# Designing a minibinder against a site-specific integrase

The target was a site-specific integrase from Eubacteriales.

Target sequence: MKLKDAIEEWLDELDIEKASKETIRAYTNSLKVFSKYMCDSTKLDNIKAIHIKEFAKFNKERGLKIKTQNGHISIISVLYTYLVDEVIVSKNLGYSVKLVNGNDKKEIEVLPKIKLKH

Starting binder sequence: MKKKTYKRAFNELLEHRLENSGYSDSEREEIRRLGDKLFKKKGIDALLAIDDVFDEFEKIKKKQ

Predicted complex (target, then binder):
């Protein structure tokens, strides 16, 4: 099964399940980026954890904001939850990537009287 | 795909966001509670809005 076809099947399922148009649009746009990165004809069996890690690095290096980086990986993780439930793949590869925690949460955790130096 | 699957996907995604987050066990429990509230309200659409859970928690923490 090609990655492109798996994405289309999942997006059709989201529409059947009445996900909002905003949700479907956001997932479609994010997964187009991933599909283009991997190549449209890529088969699911050829996608490994390293490819998801490389995609995450690619997003970081091109300067995406932290929430956008996390959004791409989160959407891939949900796609793979669908694929695991449909017995199309055996493992959720989206969870192979540790999400970037460099946003407001880390600054608050340090809780300095001197605000973190941006 | 059934709503039960999306709830599990949401909870798994939340746990993945909590992994290496630096939140304490008590903070994680409150974040999980806020996550359950969001999913009850938004269903499938909660997955896109998962950052709202963390944003809401940080607002609550600031008022303490």

All structures and binding effects described here were predicted by computation, not measured in a laboratory.

## Design 1: E12->Q

With E12->Q in the binder's first helix, the target was predicted to be engaged about as well as by the template, the best design so far (initially the starting binder). Glutamate had packed against target Y95; glutamine kept that contact and added a hydrogen bond to it. The negative charge therefore seemed dispensable, but the mutation was not kept.

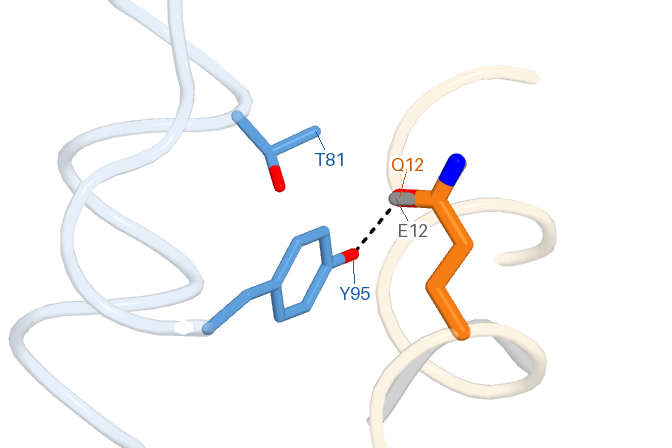
The E12->Q mutation near target T81 and Y95, with the old side chain in gray, the new one in orange and target residues in blue. Here and below, any dashes link polar atoms that lie close in one sampled model; the description keeps to bonds found in a majority of the models.

## Design 2: A46->Q

The A46->Q variant, altered in the binder's third helix, was expected to associate less readily than the template and was dropped. Neither alanine nor glutamine touched the target steadily, so the contacts did not explain the loss.

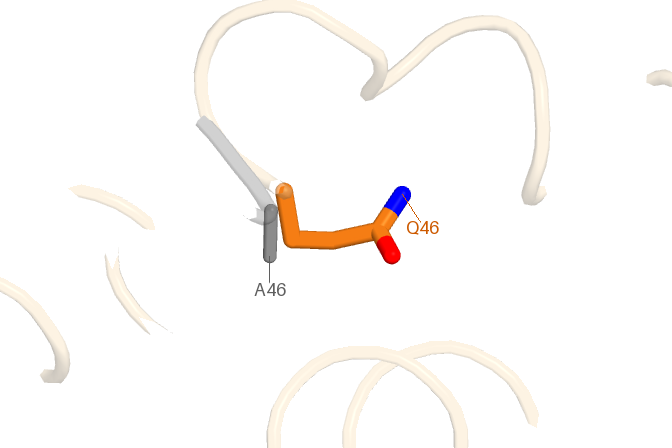
The A46->Q mutation, with no target residue close enough to draw.

## Design 3: D45->F

D45->F, in the binder's third helix, weakened predicted binding. Aspartate had hydrogen-bonded to target S20, including its backbone, and to T23. Phenylalanine, lacking polar side-chain atoms, merely packed on T23. The binder shifted, gaining some contacts but losing packing on target D85, Y95 and L99. The aspartate, which probably helped fix the binder's position, was retained.

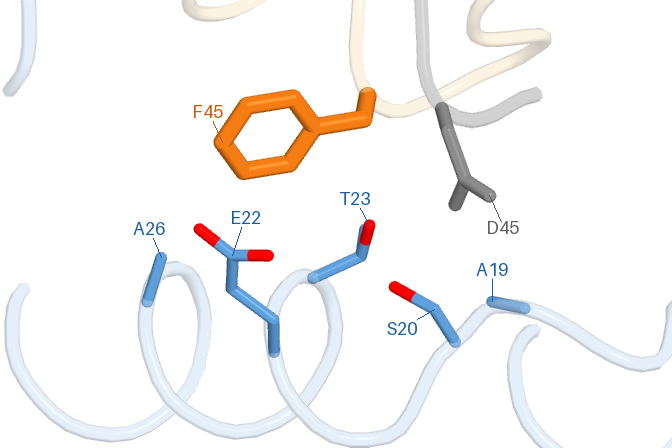
The D45->F mutation beside target S20, T23 and A26.

## Design 4: H16->N and D45->F

H16->N in the first helix was combined with D45->F in the third, and predicted affinity fell sharply. In the template, binder H16 packed on target Y95 and L99 and hydrogen-bonded to the V97 backbone, while D45 held target S20 and T23. The variant could not be placed reliably on the target and was discarded. D45->F had been unfavorable alone, but the effect of H16->N alone could not be read from this pair.

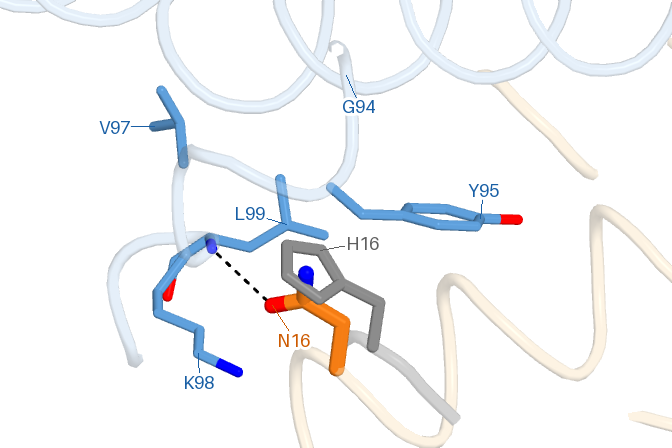
The H16->N mutation near target Y95, V97 and L99.

## Design 5: G22->L

G22->L, in a binder loop, was an affinity-neutral change in the modelled complex. Neither glycine nor leucine made a lasting target contact, so the added hydrophobic side chain apparently found nothing to pack against. The template was unchanged.

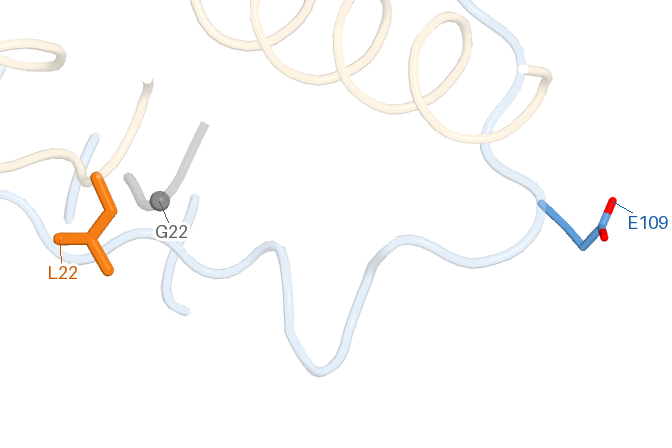
The G22->L mutation with target E109.

## Design 6: I44->K and D45->T

Given I44->K and D45->T, the variant was expected to fall far short of the template. Binder I44, in the loop before the third helix, had packed on target E17 and A19, next to the hydrogen bonds made by D45. No dependable bound arrangement emerged, and the pair was rejected. Losing hydrophobic packing and a carboxylate together may have unseated this region, although neither mutation could be blamed individually.

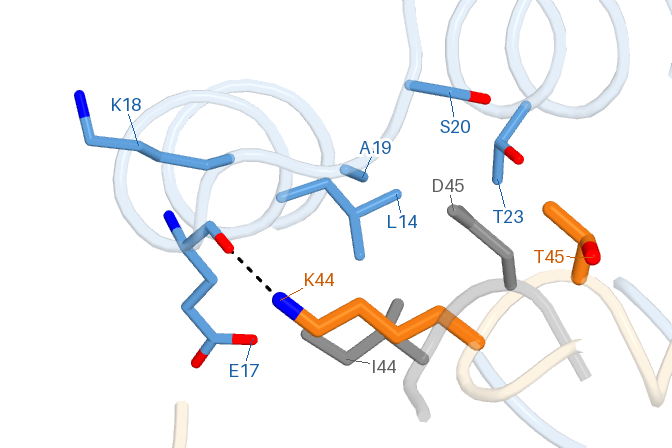
The I44->K and D45->T mutations near target E17, A19, S20 and T23.

## Design 7: R17->E

With R17->E in the first helix, the target was predicted to be engaged less well than by the template. Both side chains packed on target L99. Elsewhere, binder H16 gained packing on target K98 and binder D51 a salt bridge to target K67, while binder L48 lost target A26. These mixed changes offered no clear explanation, although the charge reversal may have mattered. Arginine stayed.

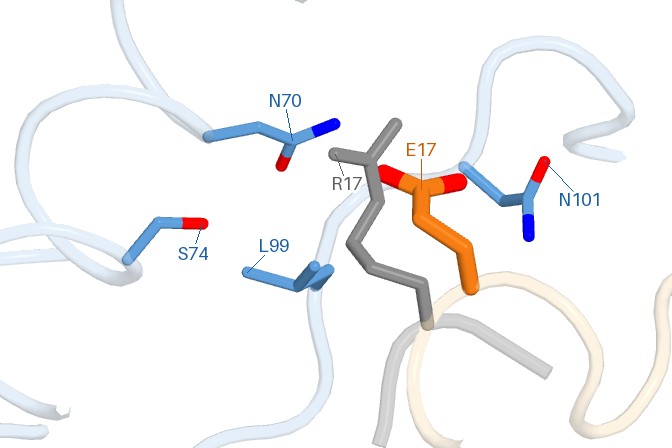
The R17->E mutation near target S74, L99 and N101.

## Design 8: A9->I

The A9->I variant, altered in the first helix, was expected to associate about as readily as the template. Isoleucine kept alanine's packing on target T81 and also reached V78. However, binder T5 lost its hold on target D85, and binder Y6 exchanged its hydrogen bond to target W10 for one to E13. Gains and losses apparently cancelled, and the mutation was not adopted.

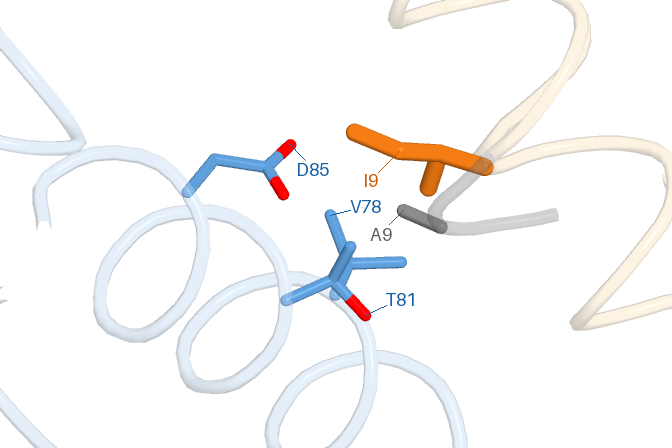
The A9->I mutation near target V78, T81 and D85.

## Design 9: E12->R

E12->R had no appreciable effect on predicted binding and was set aside. Arginine packed on target Y95 as glutamate had, while binder K2 and Y6 gained packing on target E13 and V78, respectively. Tolerance of either charge suggested that the contact relied on the side chain's aliphatic stem.

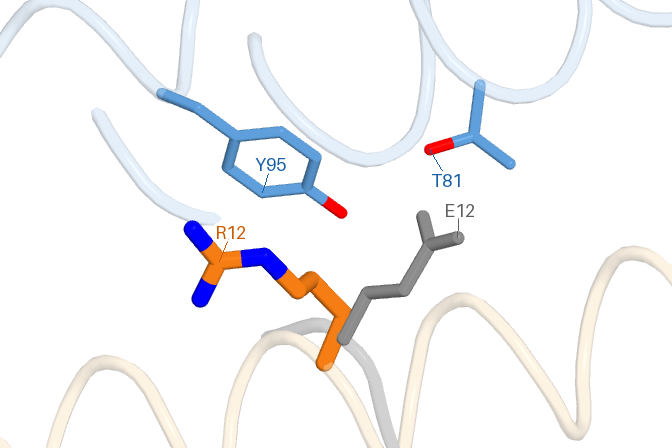
The E12->R mutation beside target T81 and Y95.

## Design 10: A9->E and K61->M

A9->E was paired with K61->M in the third helix, and computed affinity worsened. Glutamate still packed on target T81, and binder position 61 had no stable target contact in either form. The binder shifted, losing the hydrogen bonds from its T5 to target D85 and from its Y6 to target W10. A larger, charged residue may have fitted poorly at position 9, but its effect was not isolated. Neither mutation was kept.

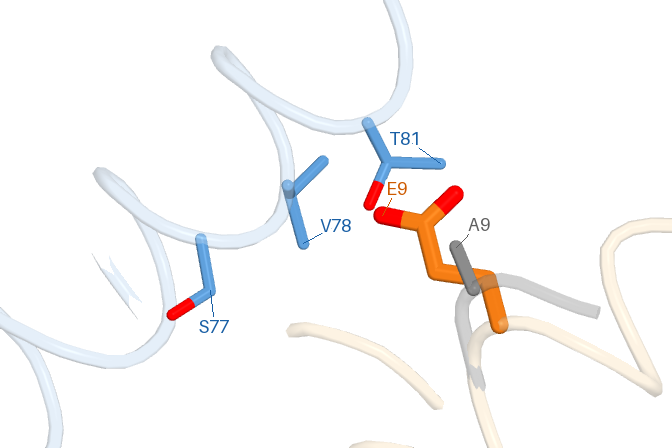
The A9->E mutation near target S77, V78 and T81.

## Design 11: S21->T

In the modelled complex, the loop mutation S21->T left affinity about the same. Serine had only grazed target N101, whereas threonine, with its extra methyl group, packed on it. Binder N20 also gained a hydrogen bond to the target L99 backbone. These additions brought no evident benefit, and the template stood.

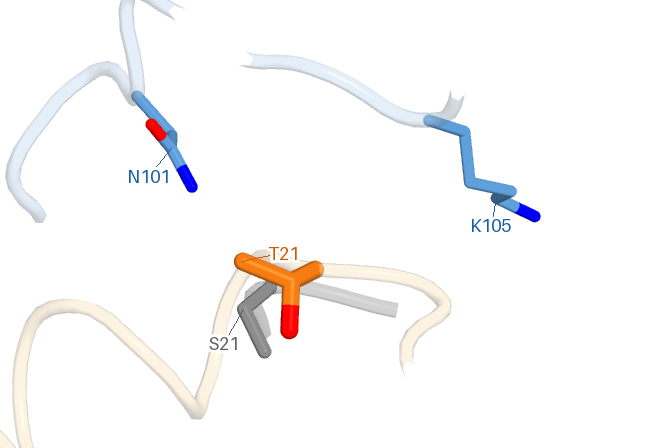
The S21->T mutation near target N101 and K105.

## Design 12: E12->Y

Given E12->Y, the variant was expected to fall short of the template and was rejected. Tyrosine still packed on target Y95, but binder H16, one helical turn away, lost its hydrogen bond to the target V97 backbone. A rigid ring may have disturbed this neighbor where flexible glutamate, glutamine and arginine had not.

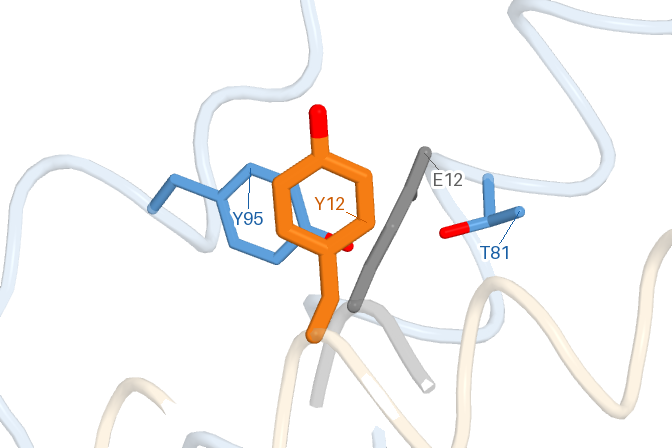
The E12->Y mutation beside target T81 and Y95.

## Design 13: L13->I

With L13->I in the first helix, the target was predicted to be engaged better than by the template. Leucine had packed on target S74; isoleucine reached both S74 and S77. Binder Y6 also gained packing on target V78, and binder L47 on S74. Since the two isomers are equal in size, branching nearer the backbone probably gave a closer fit to this target helix. This design became the template.

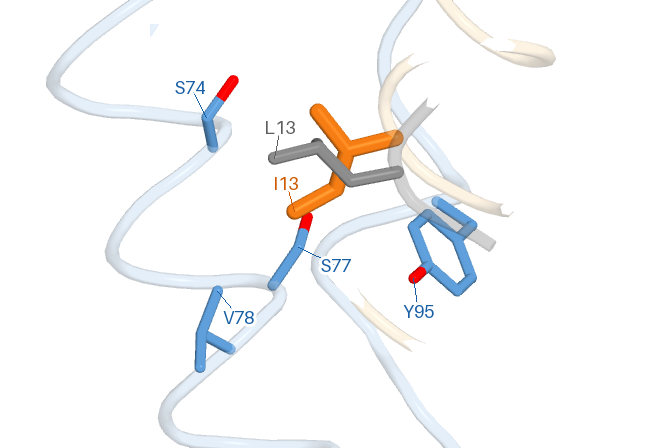
The L13->I mutation near target S74, S77 and V78.

## Design 14: L47->F

The L47->F variant, altered in the third helix, was expected to associate less readily than the new template. Leucine had packed on target S74, whereas phenylalanine lay against V78. Binder D51 gained a hydrogen bond to target N70, but binder I13 lost S74, and binder T5 and R8 lost their polar links to target D85. The ring was probably too bulky for this space, and leucine was retained.

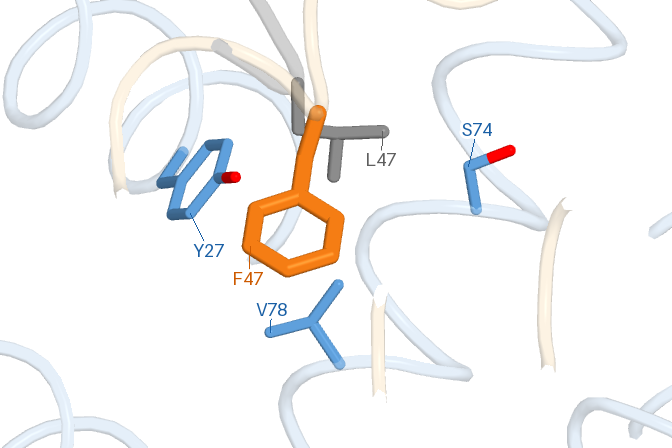
The L47->F mutation near target Y27, S74 and V78.

## Design 15: A46->Q

A46->Q, now on the template carrying I13, greatly weakened predicted binding and was dropped. Position 46 again stayed clear of the target, but its binder neighbors lost packing: I44 on target A19, L47 on S74 and L48 on E22. The larger side chain may have acted indirectly, by disturbing how the third helix sat within the binder.

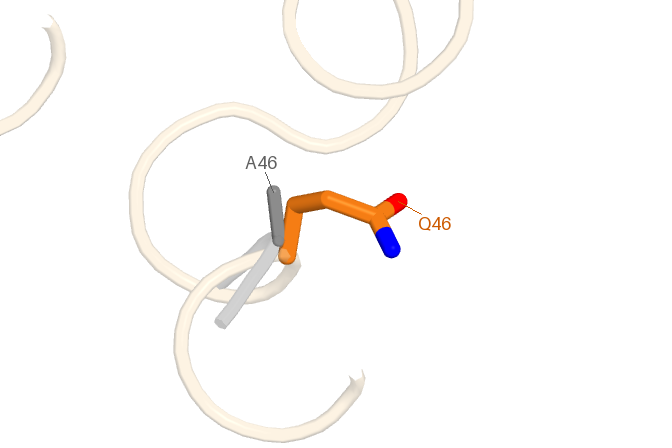
The A46->Q mutation, with no target residue near enough to show.

## Design 16: H16->N

H16->N was introduced without a partner mutation, and predicted affinity improved. Asparagine gave up histidine's packing on target Y95, kept the L99 packing and the hydrogen bond to the V97 backbone, and added one to the L99 backbone. Its compact amide, both a donor and an acceptor, seemed well matched to the exposed backbone of this target loop. The loss in design 4 had thus probably depended on D45->F, although the templates differed. This design became the template.

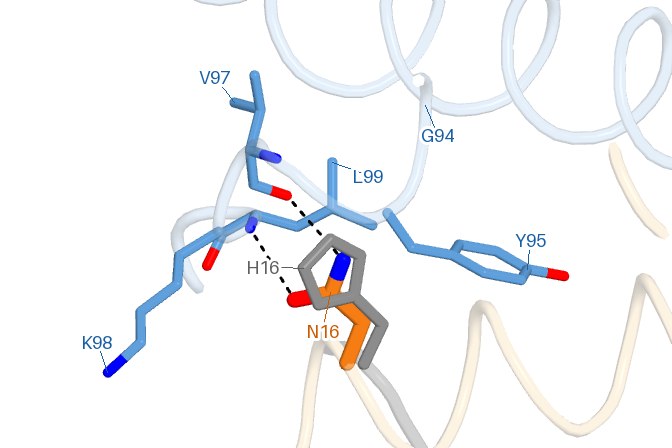
The H16->N mutation beside target V97, K98 and L99.

## Design 17: E12->R and G22->D

Together, E12->R and G22->D were an affinity-enhancing change in the modelled complex. In this template, binder E12 both packed on and hydrogen-bonded to target Y95; arginine kept only the packing. Aspartate at loop position 22, like glycine, formed no persistent target contact. The contacts thus left the gain unexplained. E12->R had been neutral on an earlier template and G22->D was never tested alone, so neither could take the credit. Both were carried into the new template.

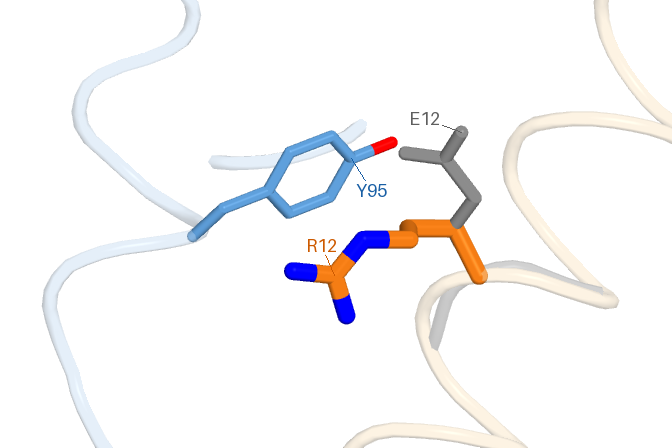
The E12->R mutation beside target Y95.

## Design 18: A46->Q

Given A46->Q, the variant was expected to fall far short of the updated template and was discarded. Position 46 still made no steady target contact. Binder L47 gained packing on target Y27 and binder N20 lost it on K98, which hardly accounted for so large a drop. The recurring penalty suggested that the binder's own structure favored alanine here.

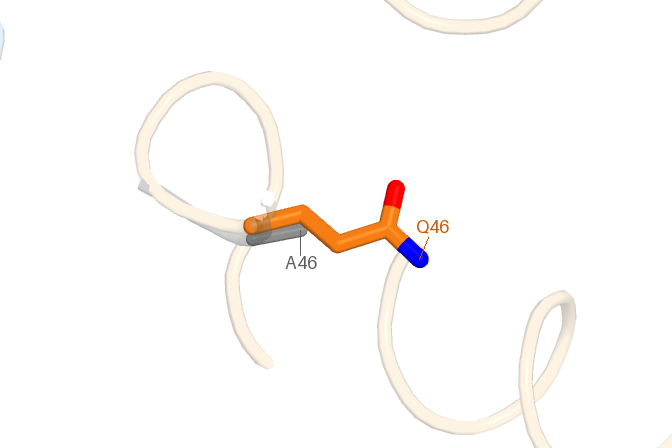
The A46->Q mutation, with no target residue within drawing range.

## Design 19: A9->I

With A9->I in place, the target was predicted to be engaged less well than by the template. Isoleucine again added target V78 to alanine's T81 contact. However, binder Y6 lost V78 while gaining target E17, and binder I13 lost target S77. Bulk that had been tolerated in design 8 now appeared to compete with packing gained through L13->I, and alanine was kept.

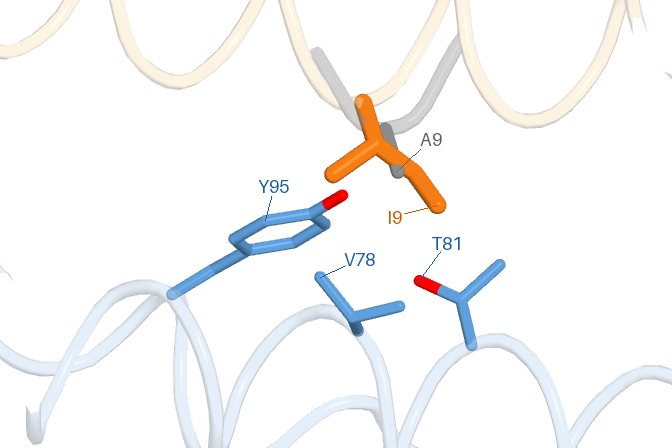
The A9->I mutation near target V78, T81 and Y95.

## The final design and what the target favored

Design 17 was the best overall. It carried E12->R, L13->I, H16->N and G22->D, and was predicted to bind far better than the starting binder, with a confidently modelled interface.

Final binder sequence: MKKKTYKRAFNRILENRLENSDYSDSEREEIRRLGDKLFKKKGIDALLAIDDVFDEFEKIKKKQ

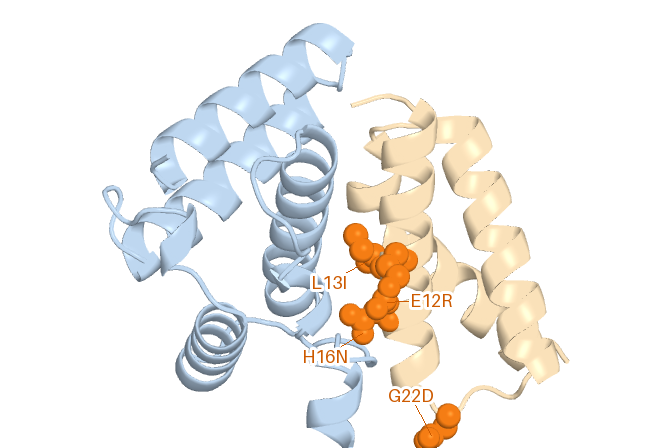
The whole final complex, with the target in pale blue, the binder in pale orange and side chains that differ from the start as orange spheres.

Along the binder's first helix, the predictions favored small alanine at position 9 against target T81, isoleucine at 13 against S74 and S77, and asparagine at 16 to hydrogen-bond with the V97 and L99 backbone. Position 12 accepted long, flexible side chains against target Y95. Arginine was preferred to glutamate at 17, and in the final model it hydrogen-bonded to target N101 and the V100 backbone. Binder Y6, packed on target L14 and V78, and T5 and R8, linked to target D85, also contributed contacts but were never varied.

In and just before the third helix, the predictions favored keeping aspartate at 45 for target S20 and T23, leucine at 47 for S74, and alanine at 46 despite its lack of target contact. Binder I44 packed on target E17 and A19 but was never changed alone. Binder L48, against target E22 and A26, and D51, against K67, went untested.

The mutations to avoid, by these predictions, were the aromatic ones tried at binder positions 12, 45 and 47, glutamate at 17, glutamine at 46, isoleucine at 9 once I13 was present, and the pairs I44->K with D45->T and A9->E with K61->M. Overall, the modelled target favored close fit and well-placed hydrogen bonds over added bulk.